# Engineering an antibody Fv against a PadR family transcriptional regulator

The target is a PadR family transcriptional regulator: MAIHDGDLELLLLTLLEGTERYGLDLAKELRGMTGGDVDLNAGTLYPALHRMEKRGWLTSDARPSPRGGHAMRYYRLSDEGGQALNAKRDAYRKWHTGLTERWGNR

The starting Fv, numbered sequentially along each chain: VH: QVQLVQSGAEVKKPGASVKVSCKASGYTFTRYYMHWVRQAPGQRPEWMGWIDPKSGETKYSQKFQDRVNLTRDTSASTVFMELINLRFEDTAIYYCIRNPHGAPWGQGTLVTVSS VL: EIVLTQSPLSLPVTLGQPASISCRSSQDLLDSDQNNSLNWFQQRPGQSPRRLIYKADIRDSGVPDRFSGSGSGTDFTLRISRVEAEDIGVYYCMQDLKFPLTFGQGTRLEIK

Modelled complex:
């Protein structure tokens, strides 16, 4: 199932609210959150994260791996990312309310 | 604004110890690791270790592992770096850094080891 | 540990002209998430280092767009499209693929 870039951004911002996650964890959480309908590979997930970082919504840092070897890169929202999440979530709620009121209250 | 304010310059004799403080403000202290890096005169920076201010967990460079101790006081939003058994080659500016990404470094603390 | 070798070590430049600084790594800096784990720092005289670029090509907030990073694997470049007087200082590359974090030797940028 294809996912629109705007929808992917909202999902990733949501998964990072109040927490930090590494890339593989984000992929797992996206799959779980969508009931398996979204199964992103590295070729889709990491370019999206990179674009969001260049936009200033995310930051990331490298940490030592517990087992040694390569550092693990953890992602988190910047202040700007938190503001973007709030704006997108508020917009989504207004649209949801408007649509469901017309669909359900009739 | 993110700010890291370090304690003042120190002059120490060989064999002594030094404890440098780094007070953080402008962000949630426990969300970000704190790293320590030193820079001897005319030399490249050298990484010493990090501390997770939330848990107190630390990792140290092998070079410094037996002489450096990183601690924090979460109520004061402050990290401390202690270096023991000081030698002349420990003369350097010591910096605290919130993650090695774009946040400002501390202003630096000159530690001079001389007899 | 990973060794970073910068060139040139001294870079005299005329104001308004471009400048390029090379950093070569003893190991491939591509991590398992396909990120190039290479960063660029600027140290102005008498100041703390400031990060300019991370993940090889992402400018930090507040960094002028005349600074850009490129490269992958073992060969990386920092470019200043038009050098200004405030750009005087020492530039370091740094790798965060593996701990300990390591820096290059530095490149001193000076105005001719």
């Amino acid at each position: 199932m294809a996912i629109h870039d705007g929808d992917l951004e909202l999902l990733l911002l949501t998964l990072l609210e109040g927490t930090e996650r590494y890339g593989l964890d984000l992929a797992k959480e996206l799959r779980g959150m969508t009931g398996g309908d979204v199964d992103l590979n590295a070729g889709t997930l990491y370019p999206a994260l990179h674009r969001m970082e260049k936009r200033g919504w995310l930051t990331s840092d490298a940490r030592p791996s517990p087992r040694g070897g390569h550092a693990m890169r953890y992602y988190r929202l910047s202040d700007e990312g938190g503001q973007a999440l709030n704006a997108k979530r508020d917009a989504y709620r207004k649209w949801h309310t408007g649509l469901t009121e017309r669909w359900g209250n009739r | 604004q993110v700010q890291l304010v370090q304690s003042g310059a120190e002059v120490k004799k060989p064999g002594a110890s030094v404890k440098v403080s780094c007070k953080a403000s402008g962000y949630t202290f426990t969300r970000y690791y704190m790293h320590w890096v030193r820079q001897a005169p005319g030399q490249r920076p050298e990484w010493m270790g990090w501390i997770d201010p939330k848990s107190g967990e630390t990792k140290y460079s092998q070079k410094f592992q037996d002489r450096v101790n990183l601690t924090r006081d979460t109520s004061a939003s402050t990290v401390f770096m202690e270096l023991i058994n000081l030698r002349f080659e420990d003369t350097a500016i010591y910096y605290c850094i919130r993650n090695p990404h774009g946040a400002p470094w501390g202003q630096g603390t000159l530690v001079t080891v001389s007899s | 540990e990973i060794v970073l070798t910068q060139s040139p070590l001294s870079l005299p430049v005329t104001l308004g002209q471009p400048a390029s600084i090379s950093c070569r790594s003893s190991q491939d800096l591509l991590d398992s998430d396909q990120n190039n784990s290479l960063n660029w720092f600027q140290q102005r005289p008498g100041q703390s280092p400031r990060r300019l670029i991370y993940k090889a090509d992402i400018r930090d907030s507040g960094v002028p767009d005349r600074f850009s990073g490129s490269g992958s694997g073992t060969d990386f470049t920092l470019r200043i499209s038009r050098v200004e007087a405030e750009d005087i200082g020492v530039y370091y590359c740094m790798q965060d693929l593996k701990f300990p974090l390591t820096f290059g030797q530095g490149t001193r940028l000076e105005i001719k």

All structures and binding outcomes here are computed predictions, and none has been measured in an experiment.

## Mutant 1

The swaps are heavy-chain W50→M + light-chain D57→G. In the starting design, our first incumbent, the tryptophan rests against target P64 and the aspartate hydrogen-bonds to target H50.

The mutant ranks far worse and is discarded. It yields no reliable pose to inspect. Losing either the ring against proline or the hydrogen bond could be responsible.

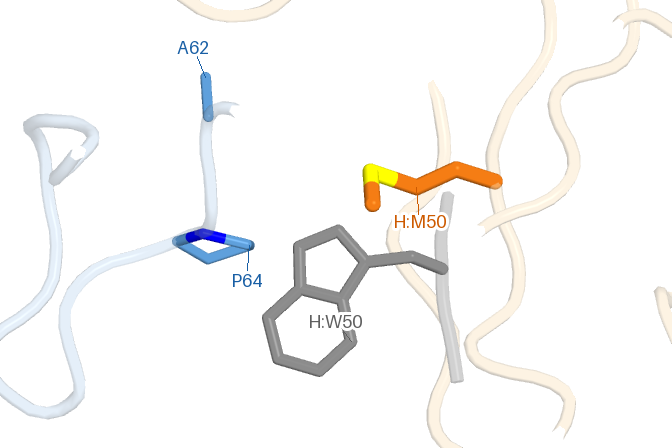
Heavy-chain W50→M near target A62 and P64, with the old side chain gray, the new one orange and target residues blue. These views use one predicted model apiece and draw its polar contacts as dashes; the text follows the consensus of the predictions, so the two can differ.

## Mutant 2

Next come heavy-chain D52→N + light-chain N35→S + light-chain S37→A. Only the original asparagine has a steady contact, a hydrogen bond to target Y75.

This combination ranks worse, so the starting design stays. The modelled placement is too uncertain to show which swap does the harm.

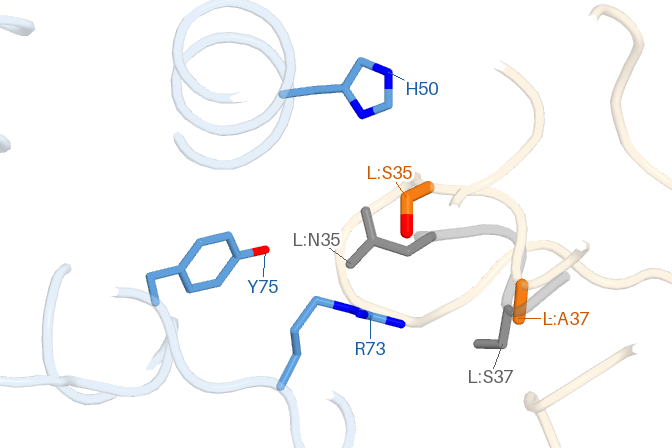
Light-chain N35→S + S37→A with target H50, R73 and Y75.

## Mutant 3

Light-chain N35→A + K98→M replaces the same hydrogen-bonding asparagine and a lysine lying against target H70.

The pair ranks better and becomes the incumbent. The alanine touches target R73, and the methionine covers target G69 and H70. Light-chain D31 gains a salt bridge to target R73, while light-chain D33 loses its hydrogen bond to target Y46. Alanine may leave room for the arginine to settle, and methionine offers lysine's reach without its charge, but their contributions cannot be separated.

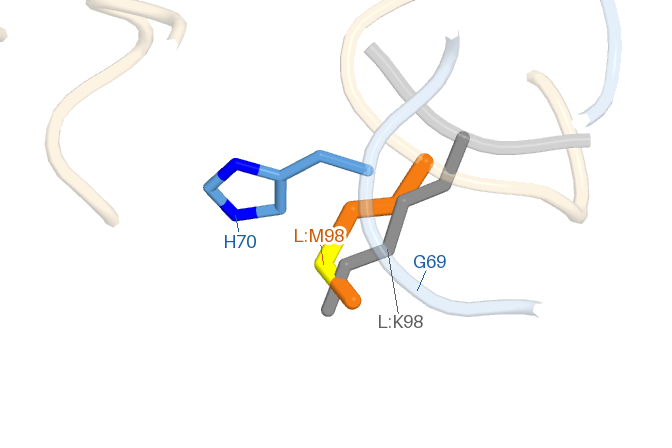
Light-chain K98→M beside target G69 and H70.

## Mutant 4

This mutant combines heavy-chain N99→F + light-chain D57→F + light-chain I58→L. The asparagine hydrogen-bonds to the backbone of target A62. The aspartate bonds to target H50 and pairs with target K54, while the isoleucine lies across target H50, E53 and K54.

It ranks worse than the incumbent. Heavy-chain F99 only grazes target D61, light-chain F57 leans on target H50, and the leucine retains only target E53 and K54. Nonpolar rings probably fail to repay the lost polar bonds.

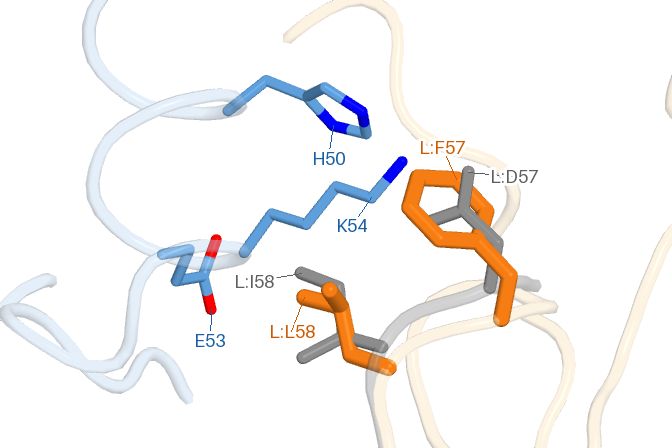
Light-chain D57→F + I58→L with target H50, E53 and K54.

## Mutant 5

Light-chain Y54→G removes a framework side chain that hydrogen-bonds to target E53.

The ranking is essentially unchanged, and the incumbent keeps its tyrosine. Glycine makes no lasting contact, though light-chain F99 picks up target R63. The hydrogen bond appears dispensable, or its loss is offset.

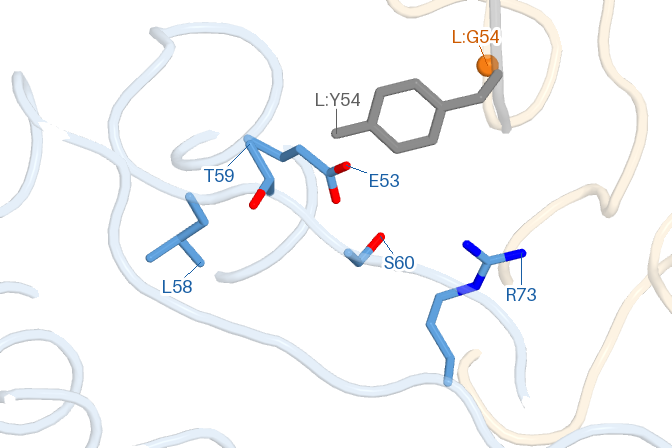
Light-chain Y54→G near target E53, L58, T59, S60 and R73.

## Mutant 6

In heavy-chain Y33→W + light-chain L97→H, the outgoing tyrosine touches target P64. The leucine touches target H70 and shares a backbone hydrogen bond with target A71.

The mutant ranks about level and is not adopted. Tryptophan still meets the proline, and histidine keeps the backbone bond but loses the packing. New hydrogen bonds join heavy-chain Y32 to target R76 and light-chain S37 to target R73, so gains and losses may cancel.

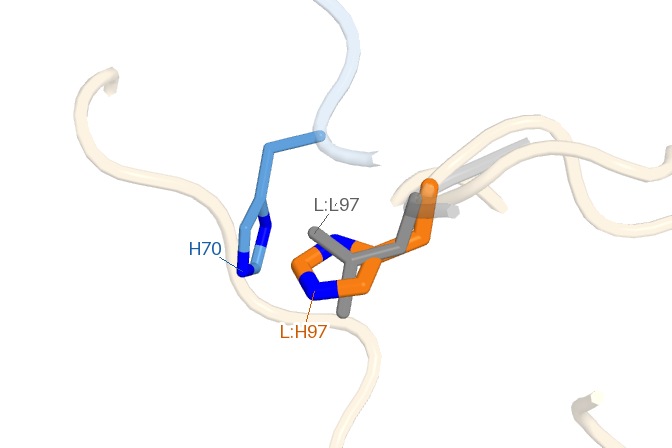
Light-chain L97→H beside target H70.

## Mutant 7

Light-chain D33→E + A35→W enlarges two residues in one loop. The aspartate contacts target Y46 and Y75, hydrogen-bonding to the latter, and the alanine sits against target R73.

The result ranks far worse. Glutamate reproduces the aspartate's contacts, but tryptophan meets target Y46 and H50 instead of R73, and light-chain Q34 loses target Y46. Crowding by the large ring is plausible, although the glutamate could share the blame.

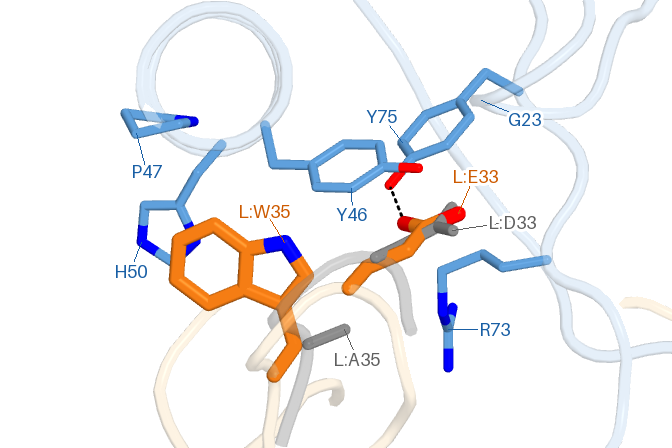
Light-chain D33→E + A35→W among target Y46, H50, R73 and Y75.

## Mutant 8

Light-chain S37→M lengthens a residue that only brushes target R73.

This swap ranks worse. Methionine presses against the arginine, and light-chain D33 regains its hydrogen bond to target Y46. However, light-chain D31 loses its salt bridge to target R73, and light-chain Q34 leaves target Y46. The added bulk seems to disturb more useful contacts than it creates.

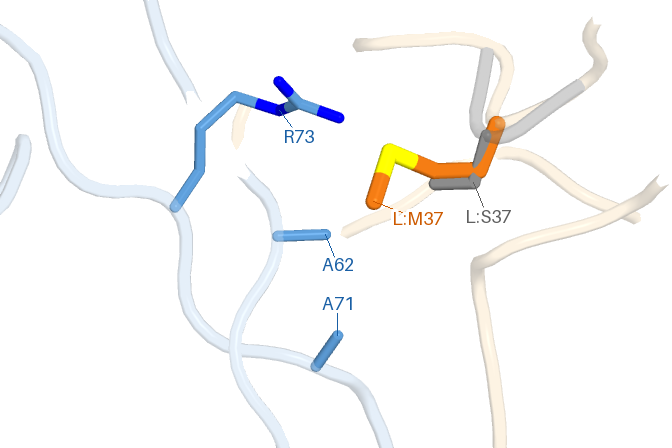
Light-chain S37→M with target A62, A71 and R73.

## Mutant 9

Light-chain Y54→K puts a positive charge where tyrosine hydrogen-bonds to target E53.

The incumbent holds, as the mutant ranks worse. The new lysine forms a salt bridge with target E53, but neighboring light-chain K55 loses its packing there. Since glycine is tolerated, competition between adjacent lysines is a likelier cause than the missing ring.

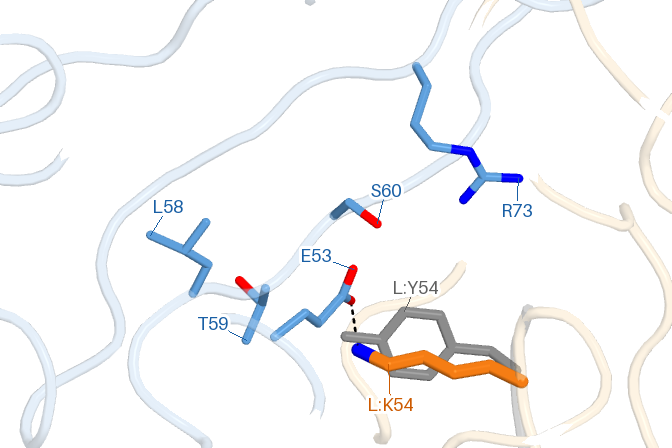
Light-chain Y54→K near target E53, S60 and R73.

## Mutant 10

Light-chain S37→R again replaces the serine at the edge of target R73.

It ranks far worse. The two arginines come into contact and the pose shifts. Heavy-chain E57 gains a salt bridge to target R63, but several established contacts disappear, including the bond from light-chain Y54 to target E53. Charge repulsion probably compounds the crowding suspected with methionine.

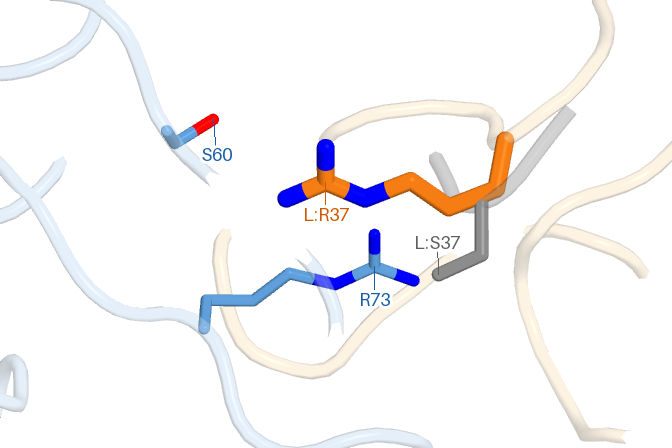
Light-chain S37→R with target S60 and R73.

## Mutant 11

Heavy-chain Y32→T trims a ring that makes only glancing contact with target E20, R63 and R76.

Ranking better, this mutant takes over as incumbent. Threonine has no steady contact with the target, so the contacts do not explain the gain.

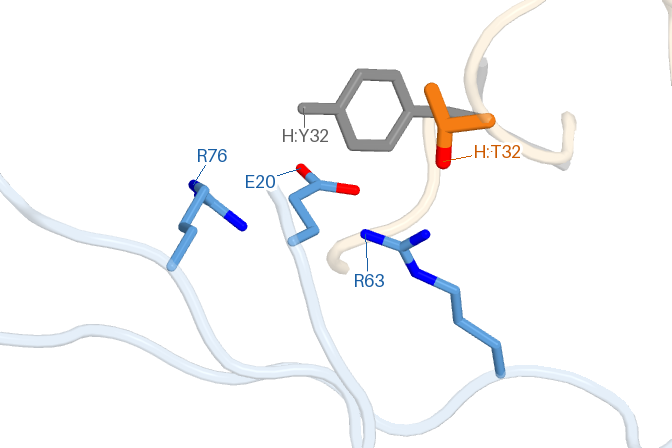
Heavy-chain Y32→T near target E20, R63 and R76.

## Mutant 12

Heavy-chain W50→I + N99→R changes the tryptophan on target P64 and an asparagine that now hydrogen-bonds to target D61 and the backbone of target A62.

The pair ranks worse and is dropped. Isoleucine loses touch with the target, and arginine lands against the likewise positive target R63. New contacts elsewhere, with target S65 and P66, apparently cannot offset the repulsion, the missing hydrogen bonds and the reduced cover of target P64.

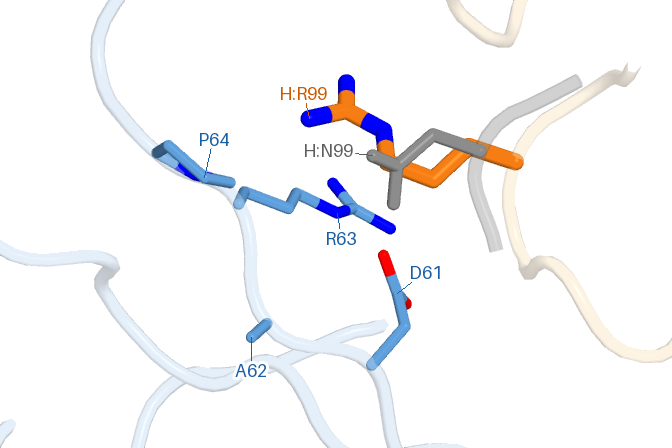
Heavy-chain N99→R along target D61, A62, R63 and P64.

## Mutant 13

Here the swaps are heavy-chain R31→Y + light-chain Q34→K + light-chain K55→Q. The original arginine skims target R63, and the glutamine rests on target Y46. The lysine forms a salt bridge with target E53 while lying against target R73.

Together they rank far worse. Heavy-chain Y31 and light-chain K34 make only faint contact. Light-chain Q55 hydrogen-bonds to target H50, E53 and S60, yet these neutral bonds may not replace the salt bridge. The looser contact with target Y46 could also matter.

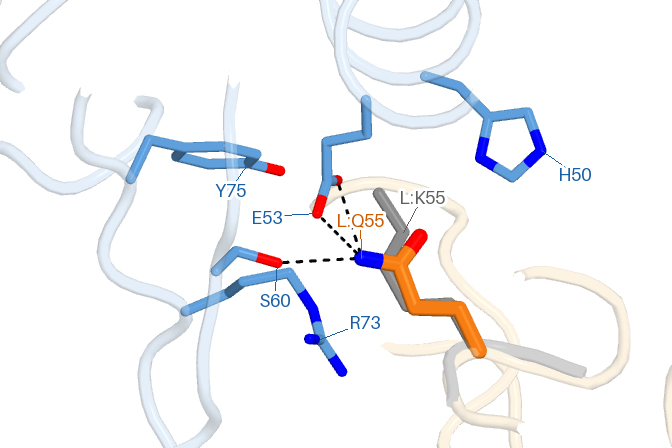
Light-chain K55→Q among target H50, E53, S60, R73 and Y75.

## Mutant 14

Heavy-chain H101→T + light-chain K55→W alters a histidine that grazes target A62 and the lysine paired with target E53.

This mutant also ranks far worse, and no dependable pose emerges. Like the preceding one, it removes the lysine's charge, which suggests that the charge matters, though neither isolates it.

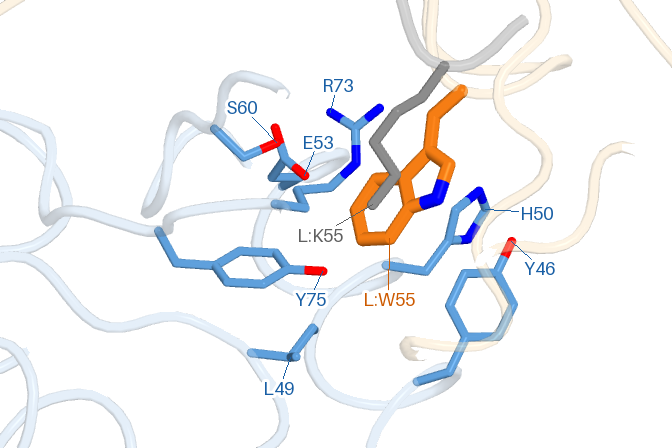
Light-chain K55→W with target Y46, H50, E53, R73 and Y75.

## Mutant 15

With heavy-chain N99→G + light-chain L97→V, two side chains shrink. The asparagine bonds to target D61 and A62, while the leucine contacts target H70 and, through its backbone, target A71.

The design ranks far worse. Valine preserves both of leucine's contacts, whereas glycine holds none. Lost hydrogen bonds, perhaps with a more flexible loop, are the likelier explanation.

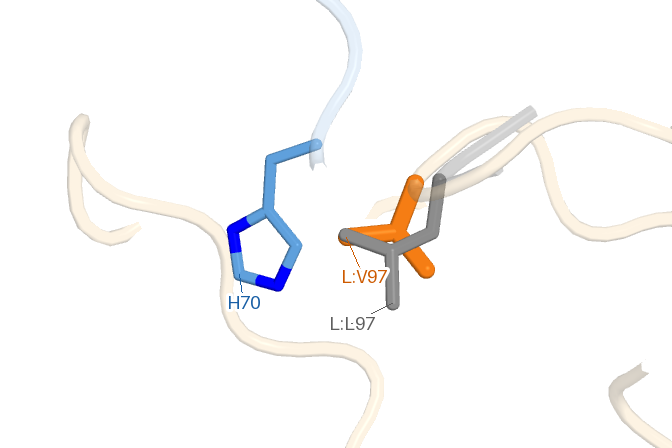
Light-chain L97→V beside target H70.

## Mutant 16

Heavy-chain T32→Y + P100→T + H101→P restores the earlier tyrosine and moves a proline one place along. The outgoing threonine has no steady partner, the proline touches target D61, and the histidine just reaches target A62.

The trio ranks better and is carried forward. Heavy-chain T100 lies against target S60 and D61, heavy-chain P101 brushes target T59, and the tyrosine now rests on target R76. Heavy-chain R31 gains a backbone hydrogen bond to target R76 despite their like charges. Heavy-chain Y33 moves from target P64 to R63, and heavy-chain N99 gives up its bond to target A62.

The reshaped loop may seat the heavy chain differently, which would explain why a tyrosine worth removing earlier is accommodated here.

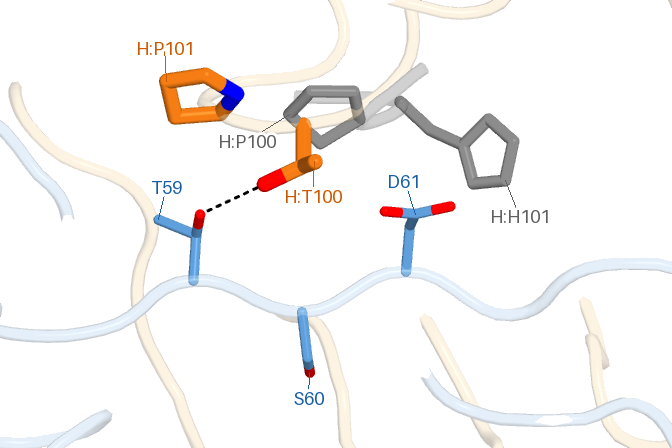
Heavy-chain P100→T + H101→P by target T59, S60 and D61, with the old binder overlaid on the new pose.

## Mutant 17

Light-chain S37→D + D57→P + D96→S spans three loops. The original serine brushes target R73, and light-chain D57 bonds to target H50 and K54. Light-chain D96 touches target A62 and forms a salt bridge with target R73.

The mutant ranks far worse, leaving the incumbent in place. The new aspartate pairs with target R73, but both original salt bridges vanish and the pose shifts, pulling heavy-chain R31 and Y32 off target R76. One relocated charge seems unable to replace the two removed.

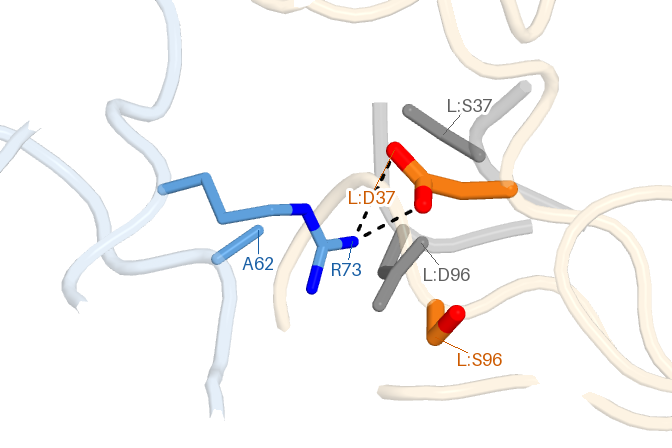
Light-chain S37→D + D96→S with target A62 and R73.

## The final design

Mutant 16 is the overall best, ranking far better than the start, with a confidently predicted interface. It carries light-chain N35→A + K98→M and heavy-chain P100→T + H101→P, while heavy-chain position 32 has returned to tyrosine.

Its sequence is: VH: QVQLVQSGAEVKKPGASVKVSCKASGYTFTRYYMHWVRQAPGQRPEWMGWIDPKSGETKYSQKFQDRVNLTRDTSASTVFMELINLRFEDTAIYYCIRNTPGAPWGQGTLVTVSS VL: EIVLTQSPLSLPVTLGQPASISCRSSQDLLDSDQANSLNWFQQRPGQSPRRLIYKADIRDSGVPDRFSGSGSGTDFTLRISRVEAEDIGVYYCMQDLMFPLTFGQGTRLEIK

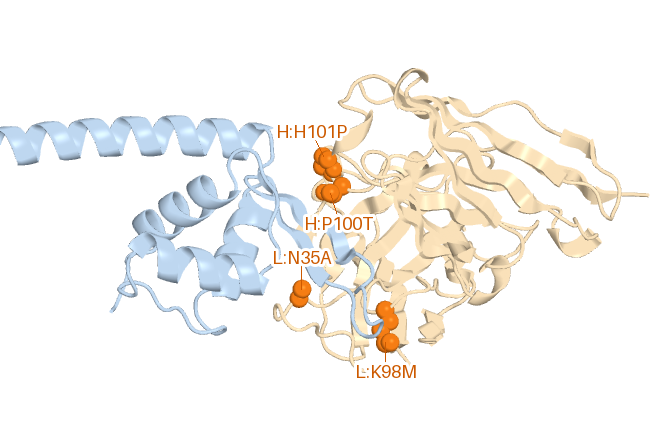
The final complex, with the target pale blue, the binder pale orange and side chains that differ from the start as orange spheres.

## What this target wants from a binder

The predictions favor well-placed complementary charges: light-chain D31 and D96 for target R73, light-chain K55 for target E53, and light-chain D57 for target H50 and K54. They also favor a compact hydrogen-bonding residue at heavy-chain 99, facing target D61, followed by threonine and proline.

For packing, the preferred designs keep heavy-chain W50 on target P64, light-chain I58 on the target helix bearing E53, and light-chain D33 and Q34 on target Y46. They pair a small alanine at light-chain 35 with an uncharged methionine at light-chain 98. Most of these preferences come from combined swaps and remain inferences about individual positions. Heavy-chain 32 appears to depend on context.

Single swaps show most clearly what the predictions disfavor: a long or positive side chain at light-chain 37, beside target R73, and an extra lysine at light-chain 54, where glycine is tolerated. Each of these unfavorable swaps adds a contact while disturbing existing ones, so a new interaction should be weighed against what its neighbors lose.